# Shaping an antibody Fv against RsfS

Our target is RsfS, the ribosomal silencing factor, from Pseudomonadota.

Target sequence: MSENQPVSREELTRIVIDALEDVKARDIRVLDVQDKSTITDLLIIASGTSTRHVGALAENVIFKAKHEAGIQPFSTEGELSNDWVVVDLLDVVVHIFTPETRDFYNLEKLWDTPPADAGQAE

Starting Fv: VH: EVQLVESGGGVVQPGGSLRLSCAASGFTTDNSYIHWVRQAPGKGLEWVSVIRGRRDKTYYADSVKGRFSISRDDSKNSLYLQMNSLRTEDTALYYCAKLPSLLALGSPPSDDDGYVWGQGTTVTVSS VL: QSVLTQPPSASGTPGQRVTISCSGSSSNTGLILVNWYQQLPGTAPKLLIYSINKRPSGVPDRFSGSKSGTSASLAISGLQSEDEADYYCAAPDDIYAYVFGGGTKLTVL

A model of the two together, with the target as the first chain:
Amino acid sequence: MSENQPVSREELTRIVIDALEDVKARDIRVLDVQDKSTITDLLIIASGTSTRHVGALAENVIFKAKHEAGIQPFSTEGELSNDWVVVDLLDVVVHIFTPETRDFYNLEKLWDTPPADAGQAE
Amino acid sequence: EVQLVESGGGVVQPGGSLRLSCAASGFTTDNSYIHWVRQAPGKGLEWVSVIRGRRDKTYYADSVKGRFSISRDDSKNSLYLQMNSLRTEDTALYYCAKLPSLLALGSPPSDDDGYVWGQGTTVTVSS
Amino acid sequence: QSVLTQPPSASGTPGQRVTISCSGSSSNTGLILVNWYQQLPGTAPKLLIYSINKRPSGVPDRFSGSKSGTSASLAISGLQSEDEADYYCAAPDDIYAYVFGGGTKLTVL
């Protein structure tokens, strides 16, 4: 690895996932959006069990991104309430929710196409 | 107060070019997603383009890809829409807007009350 | 490309409750996030409802939003003459793109 080279997207993804797992995130999902966007490449979606846990997950993601990947976040949103925190790392955007908030917004549905009409027939 | 003001509209022939400006106040464009939305006479709203500040990433509606270019100037806290190869169907009132998180990223609700549209600037493409 | 369908018109009398629907294709309009905009004649659109059911400061609570399945609704209770306007729903279309509904012209009789 050359010195002073930015980490690859793959390495940044690994660092983020490790940061989430270290603080016991639940239901981590990686969505590749490169075909649909020139703005970012990957979305990483995870759950914390409480607003405090969501906050701790976000803090560790920010910390590891800075210290292991050398990346300052473009933005961090939602830290006042911590039911939904977004850490925008430019090529990777991390969404961390409480489970109730994740279910309500269901952002994953934009990129997941369920089997046609299977869940809606009734 | 958060405000956007468009300018630079005018009359141009098909195949011509025009550059629209959007001056922002009350917030900085390097921390924001700012959109262009247009409305043809007597018609509904049509989304055109978005820019993310810092490293200035952009995305365009299929109808304008390759012809329109959105950009940002920090020194003037302004955005621009460069419109090339204009067609008669590009005739519209063009708005710049700071919109809530309808981007596919689904950013969380913000305490920021600065969701705002400008007043629009008119572009007429006719021979 | 996605299409959001709204009725082209709606009407009511002062004091009534009116609803305006917004529906789309099954794939992109699970209506994960839906915004509503009010456009008074000759003016720029104004945000009325964001994130399905949230009101920004200054929007009266007689405006409300909801969703069910692939359909979203804007409800206006206690209809007033100044509510006569065009109303647009908007939702994401894939990543970073918006789509607007065709708009509903509300007439207050």

Numbering runs sequentially along each chain. Binder residues carry VH or VL, and unmarked residues belong to the target. Every structure and outcome here is computed by a model, and none is measured.

The site spans loops, strands and a helical patch. At the start, VH CDR2 lies against Ile39, Phe74 and Leu90, VH Tyr33 hydrogen-bonds to Asp88, and VH Arg55 pairs with Asp91. VL covers Phe104, Tyr105, Leu107 and Leu110. This Fv is our first working design.

## VH p.Tyr59His and VL p.Asp94Lys/p.Tyr96His

Together, these mutations are predicted to be harmless. Both histidines give up the tyrosines' packing on Ile39, while VL Lys94 reaches Leu110 and forms a backbone hydrogen bond to Ser37. The gains may offset the losses, and the working design stays.

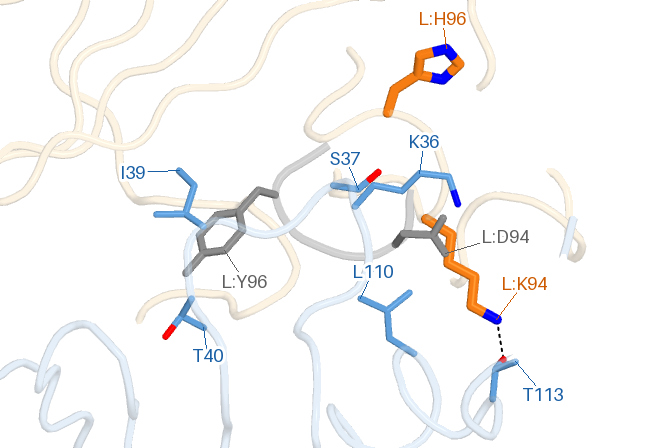
VL p.Asp94Lys/p.Tyr96His near the target's Ser37, Ile39 and Leu110, with old side chains gray, new ones orange and target residues blue. These views use one predicted model apiece and draw its polar contacts as dashes; the text goes by what most predictions agree on, which may be fewer bonds.

## VL p.Asn53Pro/p.Ile95Pro

The modelled interface holds level. In CDR3, VL Pro95 keeps Trp111 but trades Val33 and Ser37 for Lys36. In CDR2, VL Pro53 only grazes the target, like the asparagine before it. We keep neither.

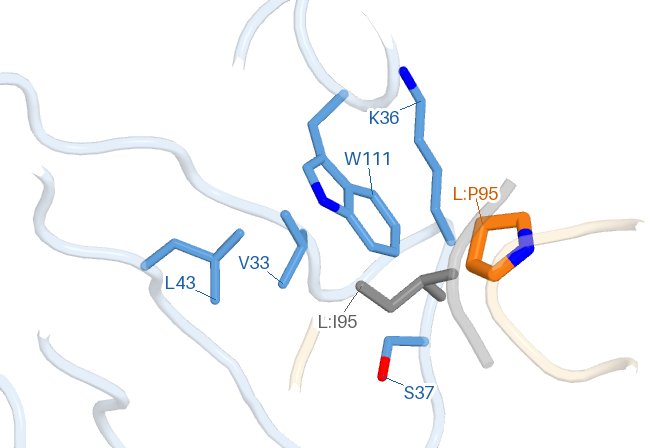
VL p.Ile95Pro with the target's Val33, Lys36 and Trp111.

## VH p.Gly53Asp/p.Tyr59Ala and VL p.Tyr96Met

This design makes no predicted difference and is set aside. Removing the two tyrosines loosens contact with Ile39, while VH Asp53 settles against Leu90 and VH Arg52 gains a salt bridge to Asp88. Apparently neither ring is indispensable.

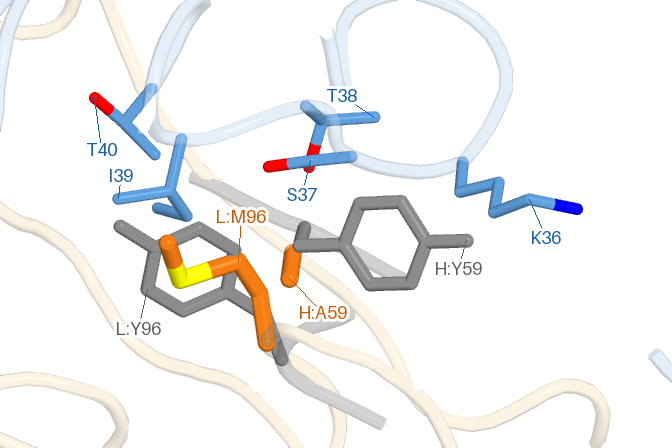
VL p.Tyr96Met and VH p.Tyr59Ala beside the target's Ser37, Thr38 and Ile39.

## VL p.Asp94Asn

Alone, this mutation is predicted to be harmless. The CDR3 aspartate only brushes Lys36, and asparagine finds no stable partner, so the charge seems to matter little here. The aspartate stays.

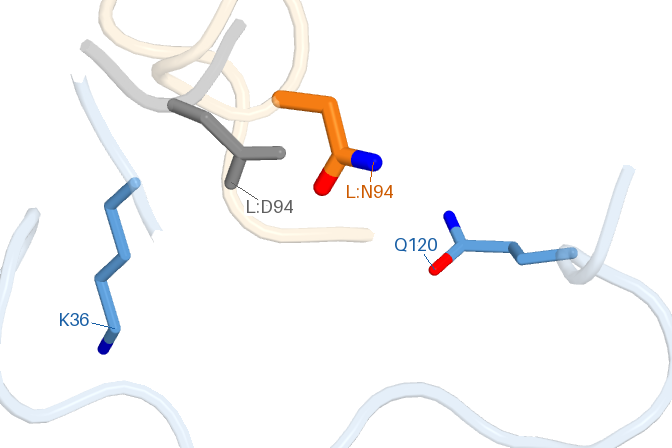
VL p.Asp94Asn near the target's Lys36.

## VH p.Arg52Lys

We see no real change in the modelled interface. Lysine preserves this CDR2 position's packing on Ile39, Phe74 and Leu90. It loses the hydrogen bond to Ile39's backbone but adds one to Thr40 and a salt bridge to Asp88. Either long, positive side chain appears suitable, and we retain arginine.

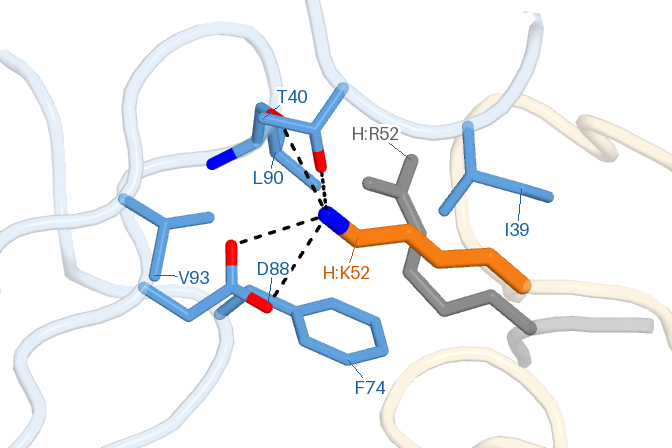
VH p.Arg52Lys among the target's Ile39, Thr40, Phe74, Asp88 and Leu90.

## VH p.Leu105Pro and VL p.Lys54Arg/p.Tyr96Ser

The modelled interface improves, and this becomes the working design. In CDR3, VH Pro105 rests on Trp84 and Val86, where leucine had no lasting contact. VL Arg54, in CDR2, forms a salt bridge with Asp83 and hydrogen-bonds to Tyr105, which lysine only skimmed. VL Ser96 surrenders the tyrosine's packing. The whole pose shifts, so we cannot credit any one mutation.

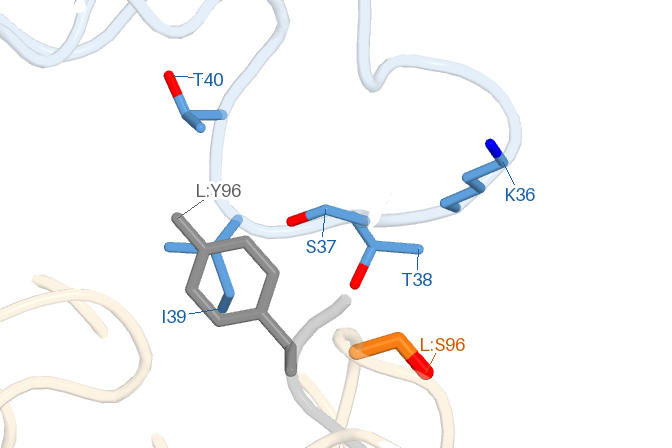
VL p.Tyr96Ser beside the target's Ser37, Thr38 and Ile39.

## VH p.Tyr33Leu/p.Pro105Tyr/p.Gly106His

This combination is predicted to be harmful, and we drop it. In CDR1, VH Leu33 loses the tyrosine's packing on Ile39 and Phe74 and has no hydroxyl for Asp88. As the pose moves, VH Tyr105 leaves Trp84 and Val86 for Ile39 and Val93, while VH His106 makes only glancing contacts. Either departure could be costly.

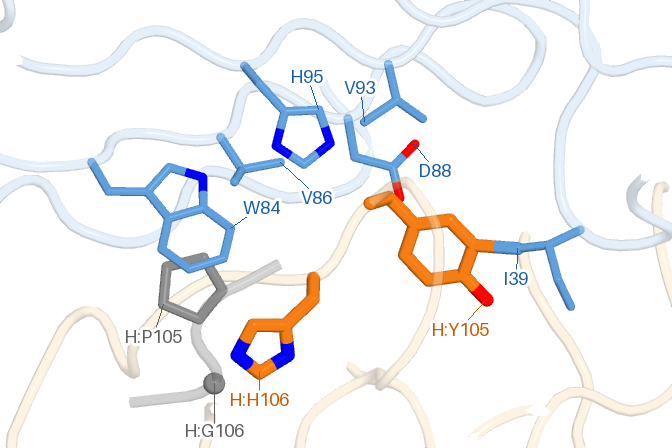
VH p.Pro105Tyr/p.Gly106His near the target's Ile39, Trp84, Val86 and Val93, with the old binder overlaid on the new pose.

## VH p.Tyr59Leu

This mutation is predicted to be helpful, and we carry it forward. Leucine gives up the tyrosine's packing and hydrogen bond at Thr38 but stays on Ile39. Its CDR2 neighbours VH Arg52 and VH Lys57 now pack there too, although VH Leu102 lets go. Perhaps a compact, nonpolar side chain lets the loop settle around Ile39.

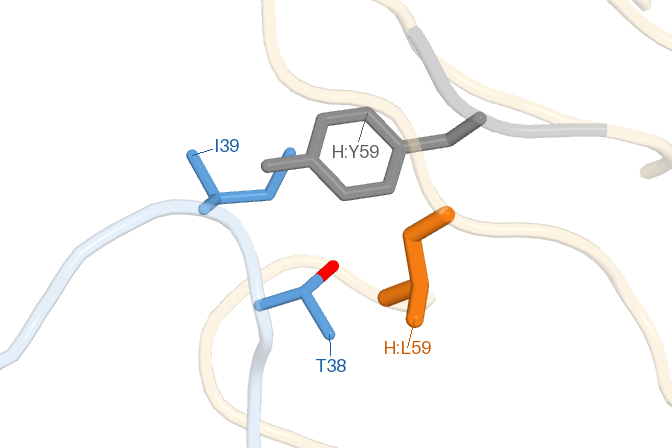
VH p.Tyr59Leu with the target's Thr38 and Ile39.

## VH p.Gly106Phe and VL p.Asp94Asn

Here the modelled interface deteriorates, so the working design stands. VH Phe106 loses glycine's backbone hydrogen bond to Glu77 and finds nothing steady in exchange. VL Asn94 slips from Lys36, which the aspartate by now packs against. That mutation was neutral earlier, but the surroundings have changed, so the blame remains shared.

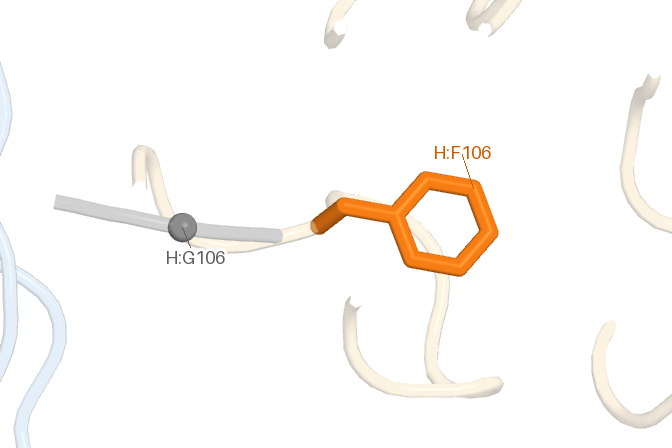
VH p.Gly106Phe, with the old binder overlaid on the new pose and no target residue close enough to draw.

## VH p.Asp30Pro and VL p.Ser51Asn

The pair is predicted to be harmful and is discarded. VH position 30, in CDR1, still only grazes Phe74. VL position 51, in CDR2, keeps its packing and backbone hydrogen bond with Tyr105. The contacts offer no explanation.

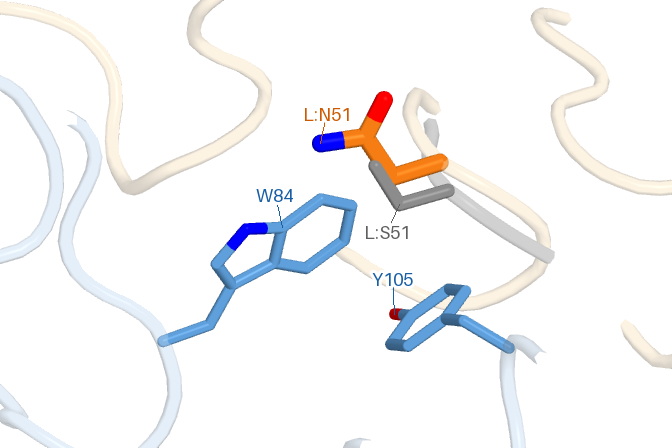
VL p.Ser51Asn near the target's Trp84 and Tyr105.

## VH p.Gly106Glu

The modelled interface deteriorates sharply. Where glycine made a backbone hydrogen bond to Glu77, glutamate presses a second negative charge against it. Repulsion is the likely cause, and we leave this mutation behind.

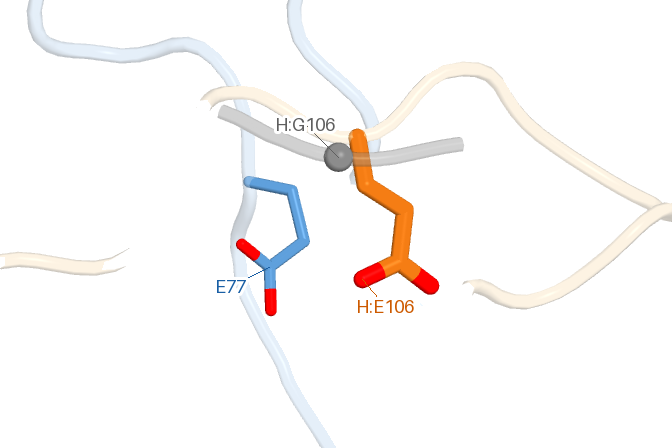
VH p.Gly106Glu next to the target's Glu77.

## VH p.Gly106Phe and VL p.Leu33Ile

These mutations are predicted to be helpful, and both enter the working design. This time VH Phe106 keeps the backbone hydrogen bond to Glu77 and lays its ring against Glu77, Gly78 and Trp84. VL Ile33, in CDR1, touches Trp84 and Tyr105 just as leucine did. The same phenylalanine found no footing earlier, so its value seems to depend on the mutation accompanying it.

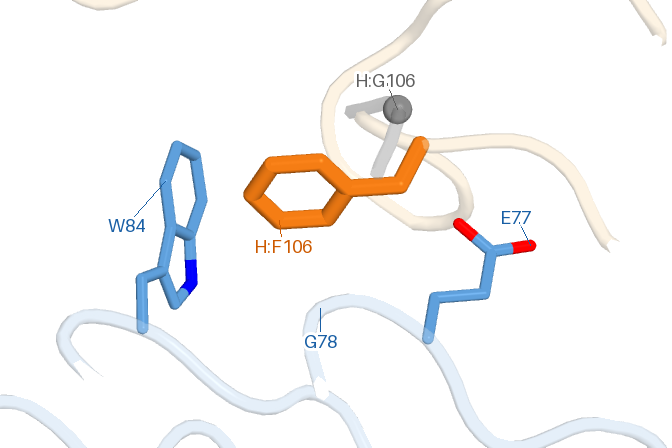
VH p.Gly106Phe with the target's Glu77, Gly78 and Trp84.

## VH p.Asp30Leu/p.Tyr33Ser/p.Val50Leu

The prediction is that this design is harmful, so we pass it over. VH Ser33 loses the hydrogen bond to Asp88 and the packing on Ile39 and Phe74, and neither new leucine makes firm contact. Losing that tyrosine is again a plausible cause, though it is not isolated.

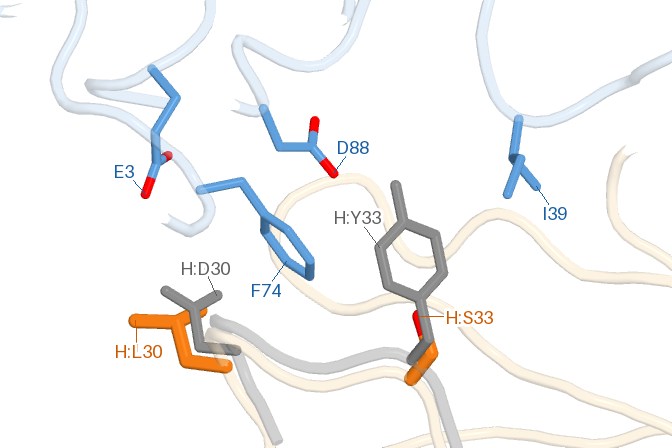
VH p.Asp30Leu/p.Tyr33Ser near the target's Ile39, Phe74 and Asp88.

## VH p.Val50Trp and VL p.Ser96Ala

We get a large deterioration in the modelled interface and keep neither mutation. VL Ala96 stays on Ile39, and VH Trp50 now packs there, where valine hardly reached. Meanwhile, VH Tyr33 loses its bond to Asp88 and VH Arg52 its packing on Ile39. The bulky indole may be crowding its neighbours.

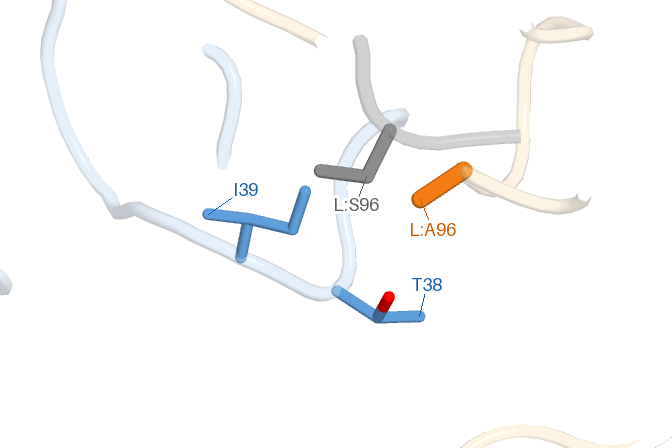
VL p.Ser96Ala beside the target's Thr38 and Ile39.

## VH p.Pro108Ser

This one is predicted to be harmless. Serine only brushes Glu77, where the CDR3 proline packed, suggesting that this contact contributes little. The working design keeps proline.

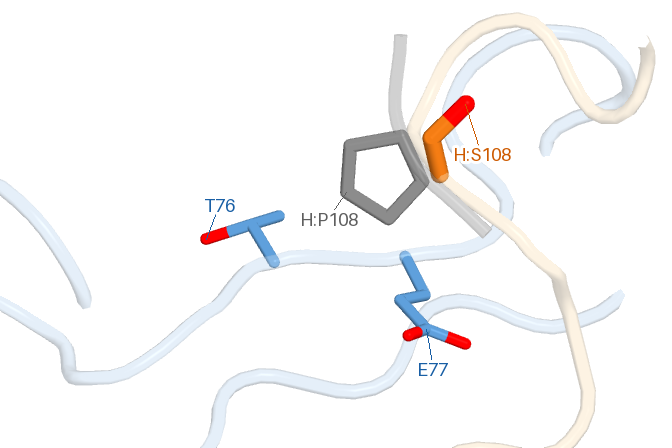
VH p.Pro108Ser near the target's Thr76 and Glu77.

## VL p.Ile32Tyr/p.Ile33Asn/p.Asp94Gln

This design is predicted to be very harmful, and we abandon it. In CDR1, VL Tyr32 keeps Leu110 but loses Leu107, while polar VL Asn33 keeps Tyr105 but loses Trp84. VL Gln94 drifts from Lys36, the pose shifts, and VH Leu102 and VH Leu103 lose their packing. The isoleucines probably suit this nonpolar surface better.

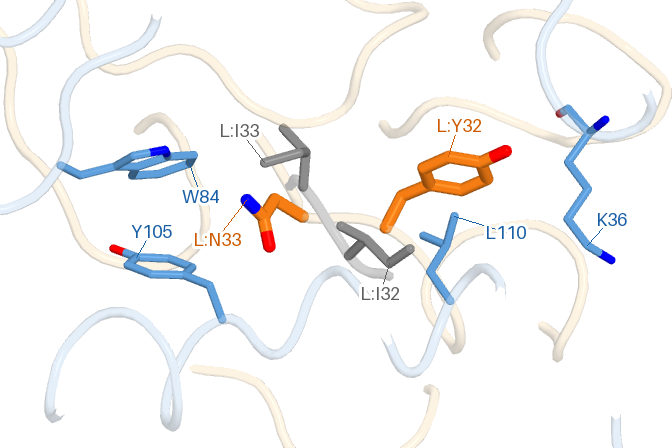
VL p.Ile32Tyr/p.Ile33Asn near the target's Trp84, Tyr105 and Leu110, with the old binder overlaid on the new pose.

## VH p.Pro105Phe

The modelled interface deteriorates, so proline stays. Phenylalanine leaves Trp84 and Val86 for Trp111, and neighbouring VH Phe106 loses its bond to Glu77. Leucine and tyrosine also missed that patch, which suggests that proline's compact, rigid ring helps position CDR3.

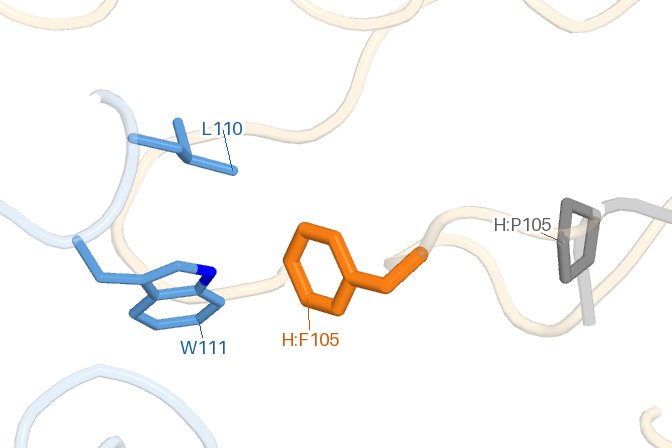
VH p.Pro105Phe near the target's Leu110 and Trp111, with the old binder overlaid on the new pose.

## What RsfS asks of a binder

Our best design carries VH p.Tyr59Leu/p.Leu105Pro/p.Gly106Phe and VL p.Leu33Ile/p.Lys54Arg/p.Tyr96Ser. Its interface is confidently modelled and predicted to be far better than the starting one.

Final Fv: VH: EVQLVESGGGVVQPGGSLRLSCAASGFTTDNSYIHWVRQAPGKGLEWVSVIRGRRDKTLYADSVKGRFSISRDDSKNSLYLQMNSLRTEDTALYYCAKLPSLLAPFSPPSDDDGYVWGQGTTVTVSS VL: QSVLTQPPSASGTPGQRVTISCSGSSSNTGLIIVNWYQQLPGTAPKLLIYSINRRPSGVPDRFSGSKSGTSASLAISGLQSEDEADYYCAAPDDISAYVFGGGTKLTVL

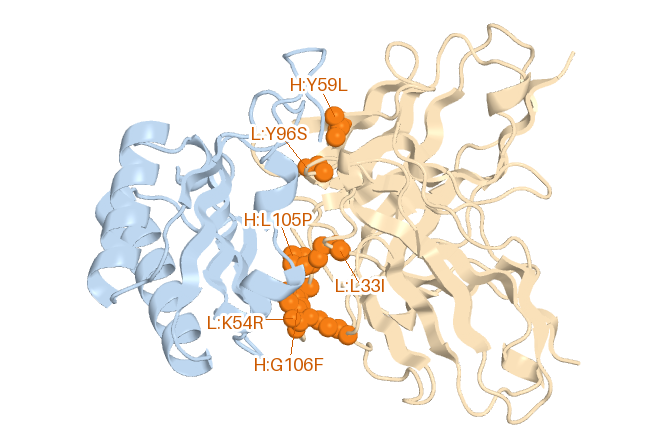
The final complex, with the target pale blue, the binder pale orange and side chains that differ from the start as orange spheres.

The predictions favor nonpolar packing edged with polar contacts. Around Ile39, Phe74 and Leu90, that means VH Tyr33 reaching Asp88, a long positive side chain at VH 52, and leucine at VH 59. At Trp84, they favor proline at VH 105 and, alongside VL Ile33, phenylalanine at VH 106 with its backbone bonded to Glu77. Aliphatic VL Ile32 and VL Ile33 cover Leu107, Leu110 and Tyr105. VH Arg55 and VL Arg54 meet Asp91 and Asp83, though neither is tested alone.

The same predictions argue against a negative charge facing Glu77 and an aromatic ring at VH 105. Less certainly, since the mutations come in groups, they warn against removing VH Tyr33, adding bulk at VH 50, or putting polar side chains in place of the VL CDR1 isoleucines.